Nanobody variants against a bacterial BrnT family toxin

Target, BrnT family toxin: MHFEWDDSKSETYFRQRGFDFAYAARTFFDPNRLVQADNRRCYGEDRYQLMGMIQQRLFVGVYTPRHDAIRIISARKANQREINRYENSTLDH

Starting nanobody (VHH), numbered sequentially along the chain: EVQLVESGGGVVQPGGSLRLSCAASGFTFSSYWMSWVRQAPGKGPEWVSRISRTGGSTYYADSVKGRFTISRDNSKNTLYLQMNSLRPEDTALYYCAREAITRSSLTVKSSQGTLVTVSS

Structure prediction before any mutation:
């Protein structure tokens, strides 16, 4: 699995938030990850929101598929509403 | 073609030991950092250990430090994880991963995984 991102944005995330995009990429390895298309952005590229666990913390990322890669656009720690949605999905779909 | 095949999983009592192996083929093994990753039921993936190309540098998650030892034999293209003093919370699917990271990219090739169950 191949991931790519803007280097300076990832470095800024590390300084400001305590994690970079290399760390956030680990969310894609959560078998219970939730993926939602962002179909309101119809100009030039598909974007997706992913919720996935890293160890004990839920993260929310935005990415776009590329030919041979997943481009990570942004990432953040999930809020409580998102945590509730993730937990409810493991009970049904 | 890149292949990673792990072995050595099984059922063990608390306090017991297991040694996992990961056989690599289809790439220059000695040119890559390697890692062990585990996925416990209901939890996200955890990178439990990483090892440098030569084995000169190692990293351990706090949860396994002092109990697990990562090693590699570049002449045999094999990665190892020695797991001692196993606890029920170490129960997980364990897989090995080849990592290639730059400032702006990450490529991960992982094995399918081997189950480790720590239960009385």
């Amino acid at each position: 699995m191949h991931f790519e991102w803007d280097d300076s944005k990832s470095e800024t995330y590390f300084r400001q938030r305590g994690f970079d995009f290399a760390y956030a990429a680990r969310t894609f390895f959560d078998p219970n990850r939730l993926v939602q298309a962002d179909n309101r952005r119809c100009y030039g590229e598909d974007r997706y929101q992913l919720m996935g666990m890293i160890q004990q913390r839920l993260f929310v990322g935005v990415y776009t598929p590329r030919h041979d890669a997943i481009r990570i656009i942004s990432a953040r720690k999930a809020n409580q509403r998102e945590i509730n949605r993730y937990e409810n999905s493991t009970l049904d779909h | 073609e890149v292949q990673l095949v792990e072995s050595g999983g099984g059922v063990v009592q608390p306090g017991g030991s297991l040694r996992l192996s990961c056989a690599a083929s289809g790439f220059t093994f000695s040119s890559y950092w390697m890692s062990w990753v585990r996925q416990a039921p209901g939890k996200g993936p955890e990178w439990v250990s990483r090892i440098s190309r030569t084995g000169g540098s190692t990293y351990y998650a706090d949860s396994v430090k002092g109990r697990f030892t990562i090693s590699r034999d570049n002449s045999k293209n094999t990665l190892y994880l020695q797991m001692n003093s196993l606890r029920p919370e170490d129960t997980a699917l364990y897989y090995c991963a080849r990592e290639a990271i730059t400032r702006s990219s990450l490529t991960v090739k992982s094995s399918q995984g081997t189950l480790v169950t720590v239960s009385s």

All structures and effects on binding described here came from computation, not from experiments.

1. The first mutant combined L106I and V108I. Binder L106 had a backbone hydrogen bond with target F3 and lay against F3 and W5, while V108 had one with target M1 and touched F29. The pair was predicted to boost binding and became the baseline. Both isoleucines kept those contacts, so a subtle improvement in hydrophobic fit was plausible, though neither could be credited alone.

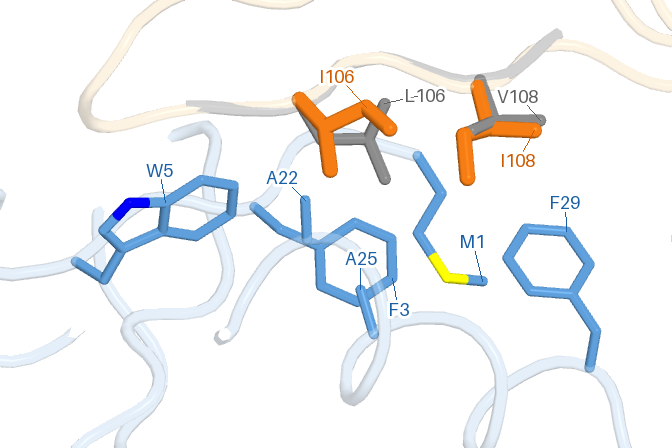
L106I and V108I near target M1, F3, W5 and F29, with old side chains in gray, new ones in orange and target residues in blue. Throughout, dashed lines are the polar contacts of just the one model drawn; the discussion ignores those that don't recur across predictions.

2. S104F replaced a serine that hydrogen-bonded backbone to backbone with target W5 and rested against W5 and D7. The predicted effect was strongly negative. No reliable binding pose emerged, possibly because a bulky ring could not fit where the two backbones met.

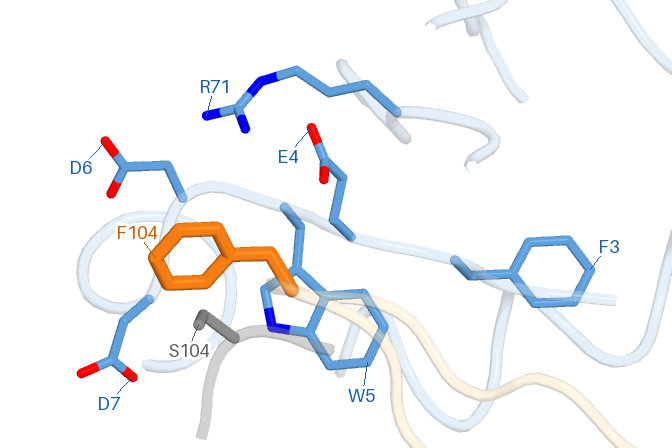
S104F overlaid on the baseline pose, near target W5, D6 and D7.

3. R103Y and S104Y changed two neighbours that both contacted target W5 and D7, the arginine through a hydrogen bond and a salt bridge, respectively. This mutant was predicted to bind far more weakly and could not be placed with confidence. Losing the charge pair, crowding position 104, or both could have been responsible.

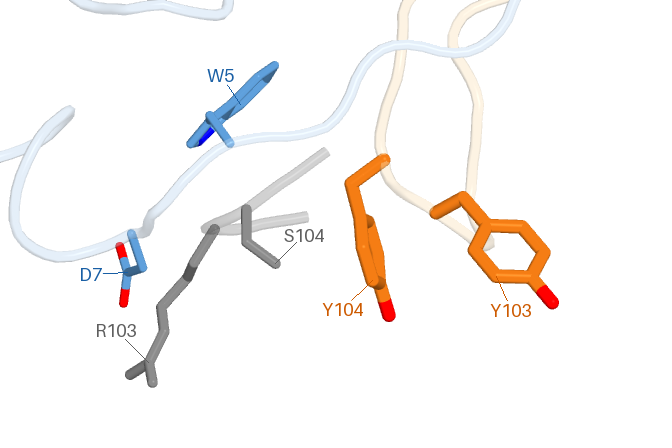
R103Y and S104Y superimposed on the baseline pose, with target W5 and D7.

4. I101Q put a polar amide in place of an isoleucine that had no consistent contact with the target. The result was a better predicted binder, and it became the baseline. Q101 only grazed target A22, but contacts shifted elsewhere: binder V37 gained target F29, E46 replaced Q39 against target P31, and P45 lost its contact with target D30 and its backbone hydrogen bond to Q55. The gain may have reflected this resettling, since the glutamine's own contact explained little.

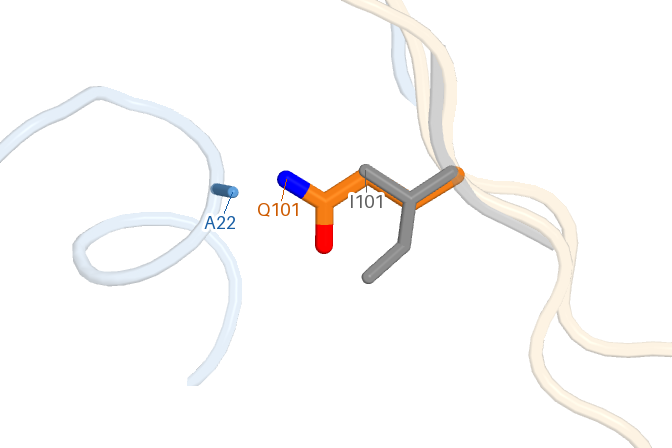
I101Q beside target A22.

5. S105E came with I108L. In the new baseline, S105 lay against target E4, and I108 held the backbone hydrogen bond to target M1. Together the substitutions were predicted to diminish binding sharply, leaving no dependable pose. Repulsion between the new glutamate and E4 was a reasonable suspect, although the leucine's part was not separated.

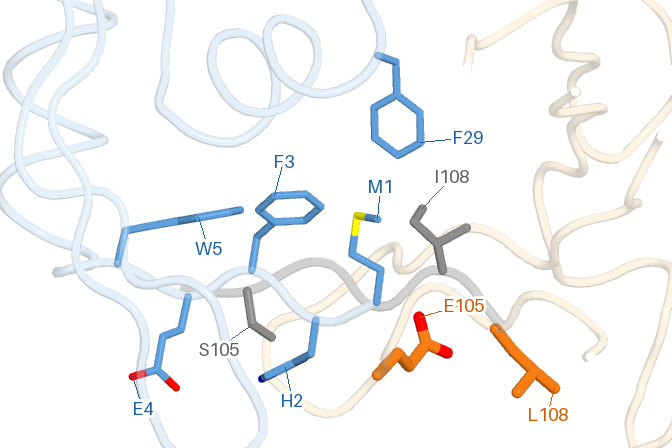
S105E and I108L laid onto the baseline pose, near target M1, E4 and F29.

6. S105I and I106M altered the serine beside target E4 and the isoleucine against target F3 and W5. This was a much poorer predicted binder, with no trustworthy contacts to inspect. A branched side chain may have been too large at 105, or flexible methionine may have fitted the aromatic rings less well.

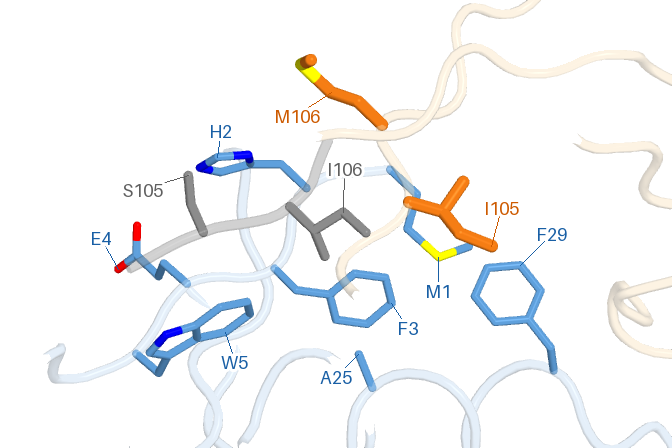
S105I and I106M on the baseline pose, with target F3, E4 and W5.

7. S104Y and S105M replaced the consecutive serines that touched target W5 and D7, and target E4, respectively. Predicted binding fell steeply, and the nanobody's placement became uncertain. Both substitutions added bulk, which could have kept this stretch from approaching the target backbone.

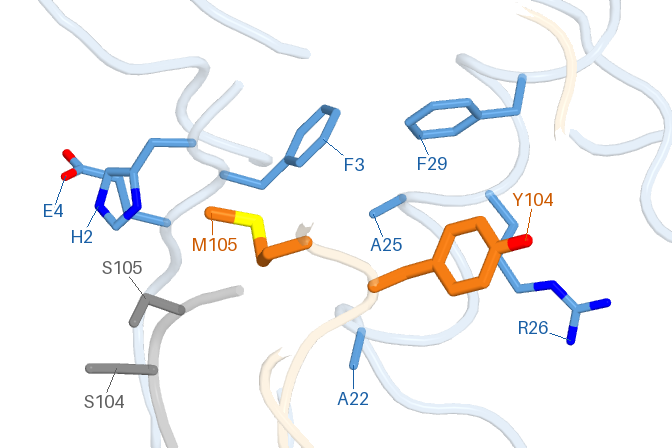
S104Y and S105M overlaid on the baseline pose, with target F3, E4, A22 and R26.

8. R103Y was next paired with S104F. Both original residues contacted target W5 and D7, and in this baseline R103 formed its salt bridge with target E11. The mutant was predicted to bind much more weakly. It had no reliable pose, but neither had S104F alone, so this said little about tyrosine at 103.

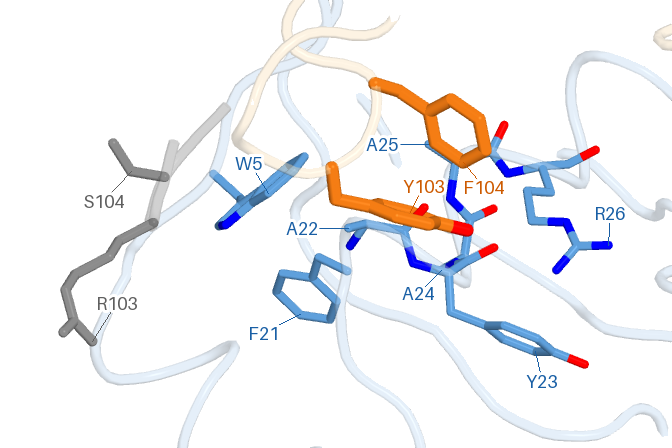
R103Y and S104F superimposed on the baseline pose, with target W5, F21, A22 and R26.

9. I106W enlarged the residue that sat against target F3 and W5 and bonded to the F3 backbone. The predicted effect was negative. Tryptophan preserved those interactions and also reached target A25, R26 and F29, while binder I108 regained contact with F29. The added contacts did not explain the decline, though the large ring may have fitted only with some strain.

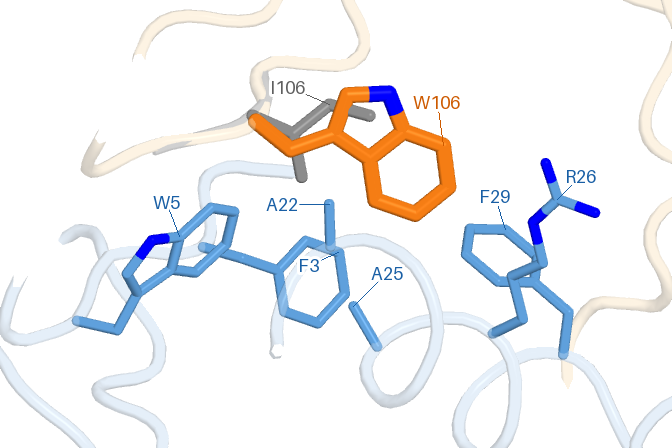
I106W among target F3, W5, A22, A25, R26 and F29.

10. T102F replaced a threonine that only brushed target W5. It was predicted to diminish binding greatly, and no convincing pose was found. So light a contact could hardly account for this; the threonine may instead have helped shape the binder's own loop.

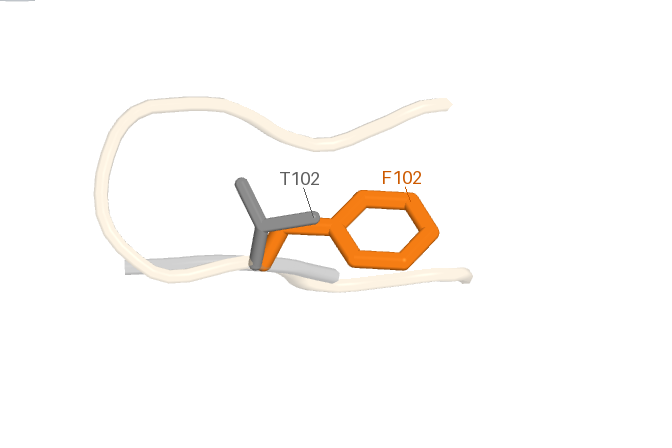
T102F, with no target residue near enough to be drawn.

11. R103M and S104E removed the arginine paired with target E11 and the serine beside target W5 and D7. The outcome was a far poorer predicted binder without a well-defined pose. Removing a positive charge and adding a negative one probably suited the acidic D7 and E11 badly, though neither substitution was tested alone.

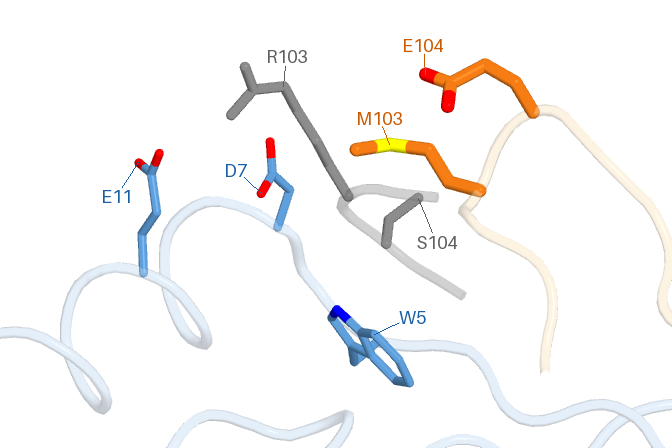
R103M and S104E laid onto the baseline pose, near target W5, D7 and E11.

12. R103F and S105K changed the arginine that contacted target W5, D7 and E11, along with the serine next to target E4. The predicted effect was again very negative, and the complex could not be modelled confidently. Lysine could in principle pair with E4, but any such attraction apparently failed to offset its extra length or the loss of arginine.

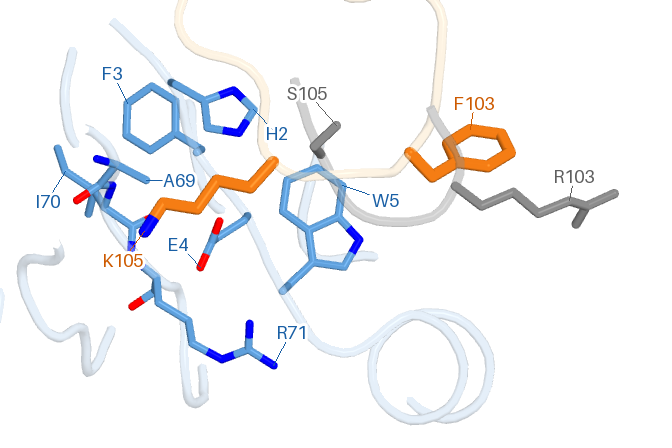
R103F and S105K on the baseline pose, with target E4, W5 and R71.

13. T102L and I108T replaced the threonine lightly touching target W5 and the isoleucine bonded to the target M1 backbone. This mutant was predicted to bind far more weakly and gave no credible pose. As with T102F, a larger nonpolar residue may have disturbed the loop, but reduced hydrophobicity at 108 could also have contributed.

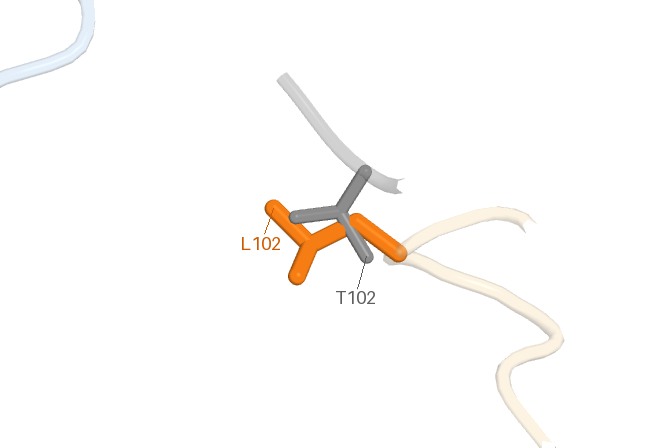
T102L overlaid on the baseline pose, with no target residue close enough to show.

14. S105D changed only the serine lying against target E4. That was predicted to diminish binding severely, with the pose left unresolved. Like-charge repulsion was plausible, as with S105E. However, mutants carrying isoleucine, methionine or lysine here had also fared badly, albeit alongside other substitutions, so small size may have mattered too.

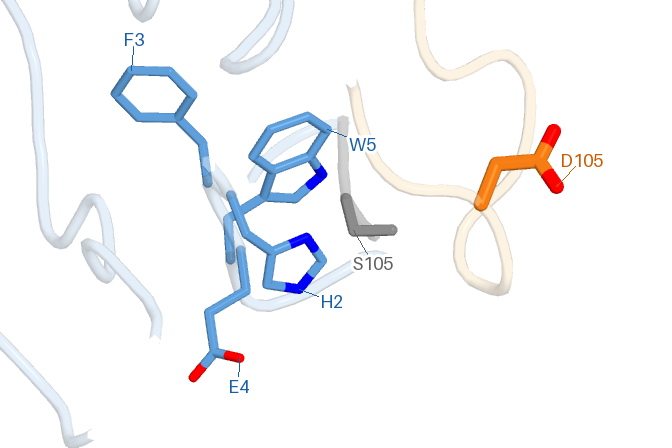
S105D superimposed on the baseline pose, near target H2, F3, E4 and W5.

15. I106N put an amide where isoleucine had rested on target F3 and W5. It produced a much poorer predicted binder that lacked a dependable pose. A polar group would probably have shed water against these aromatic rings without gaining hydrogen bonds in return.

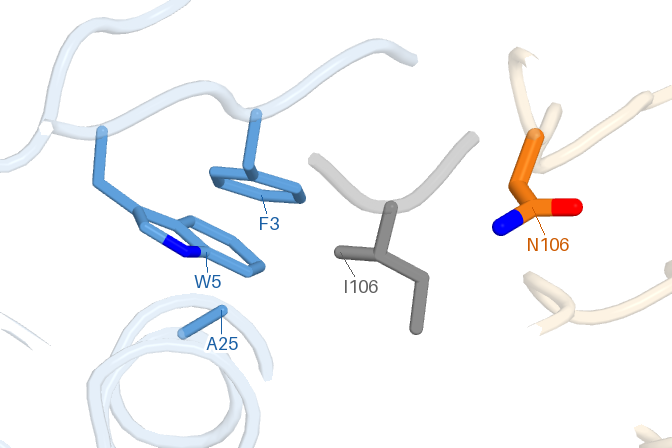
I106N laid onto the baseline pose, beside target F3, W5 and A25.

16. S104N was combined with I106L, which restored the starting leucine. S104 had contacted target W5 and D7, and I106 had contacted target F3 and W5. The mutant was predicted to bind more tightly and became the baseline. Both new residues kept those contacts and their backbone hydrogen bonds, while binder S105 lost its contact with target E4. Compact asparagine and aliphatic leucine seemed to fit, but the contacts did not reveal which supplied the gain.

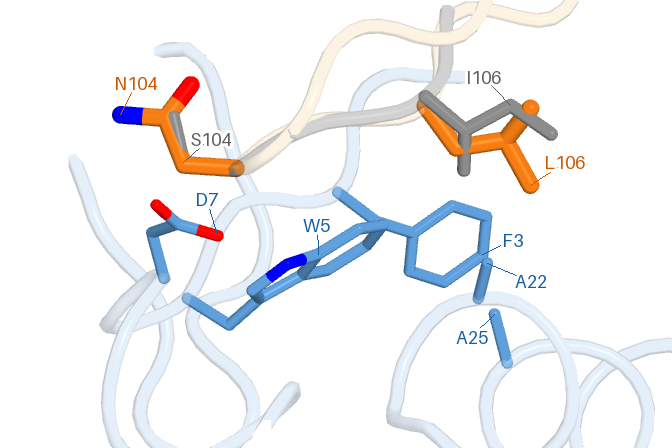
S104N and I106L near target F3, W5 and D7.

The best design overall was mutant 16: EVQLVESGGGVVQPGGSLRLSCAASGFTFSSYWMSWVRQAPGKGPEWVSRISRTGGSTYYADSVKGRFTISRDNSKNTLYLQMNSLRPEDTALYYCAREAQTRNSLTIKSSQGTLVTVSS

It differed from the start by I101Q, S104N and V108I and was predicted to bind far more tightly, with moderate confidence in the modelled interface.

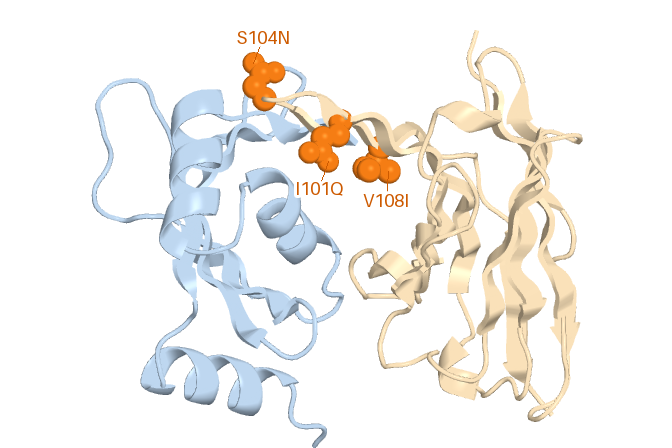
The whole final complex, with the target in pale blue, the binder in pale orange and side chains that differ from the start as orange spheres.

For this target, the predictions favored a binder loop running alongside the N-terminal strand. Binder positions 104, 106 and 108 made backbone hydrogen bonds with target W5, F3 and M1, and T107 hydrogen-bonded to target H2. The framework, which was not varied, supplied a second patch: V37, P45 and W47 lay against target F29, K43 and E46 against target P31, and W47 and Y59 against target R26.

The favored side chains were a compact, neutral polar residue at 104 (asparagine or serine), a medium aliphatic one at 106 (leucine or isoleucine), a branched hydrophobe at 108 (isoleucine in the best design) and glutamine at 101. The predictions also favored keeping T102 and S105, and keeping R103 near target D7 and E11, although that arginine was never replaced alone. They argued against bulky residues at 102 and 104, acidic ones beside target E4 or D7, and either asparagine or tryptophan at 106, even though tryptophan touched more of the target.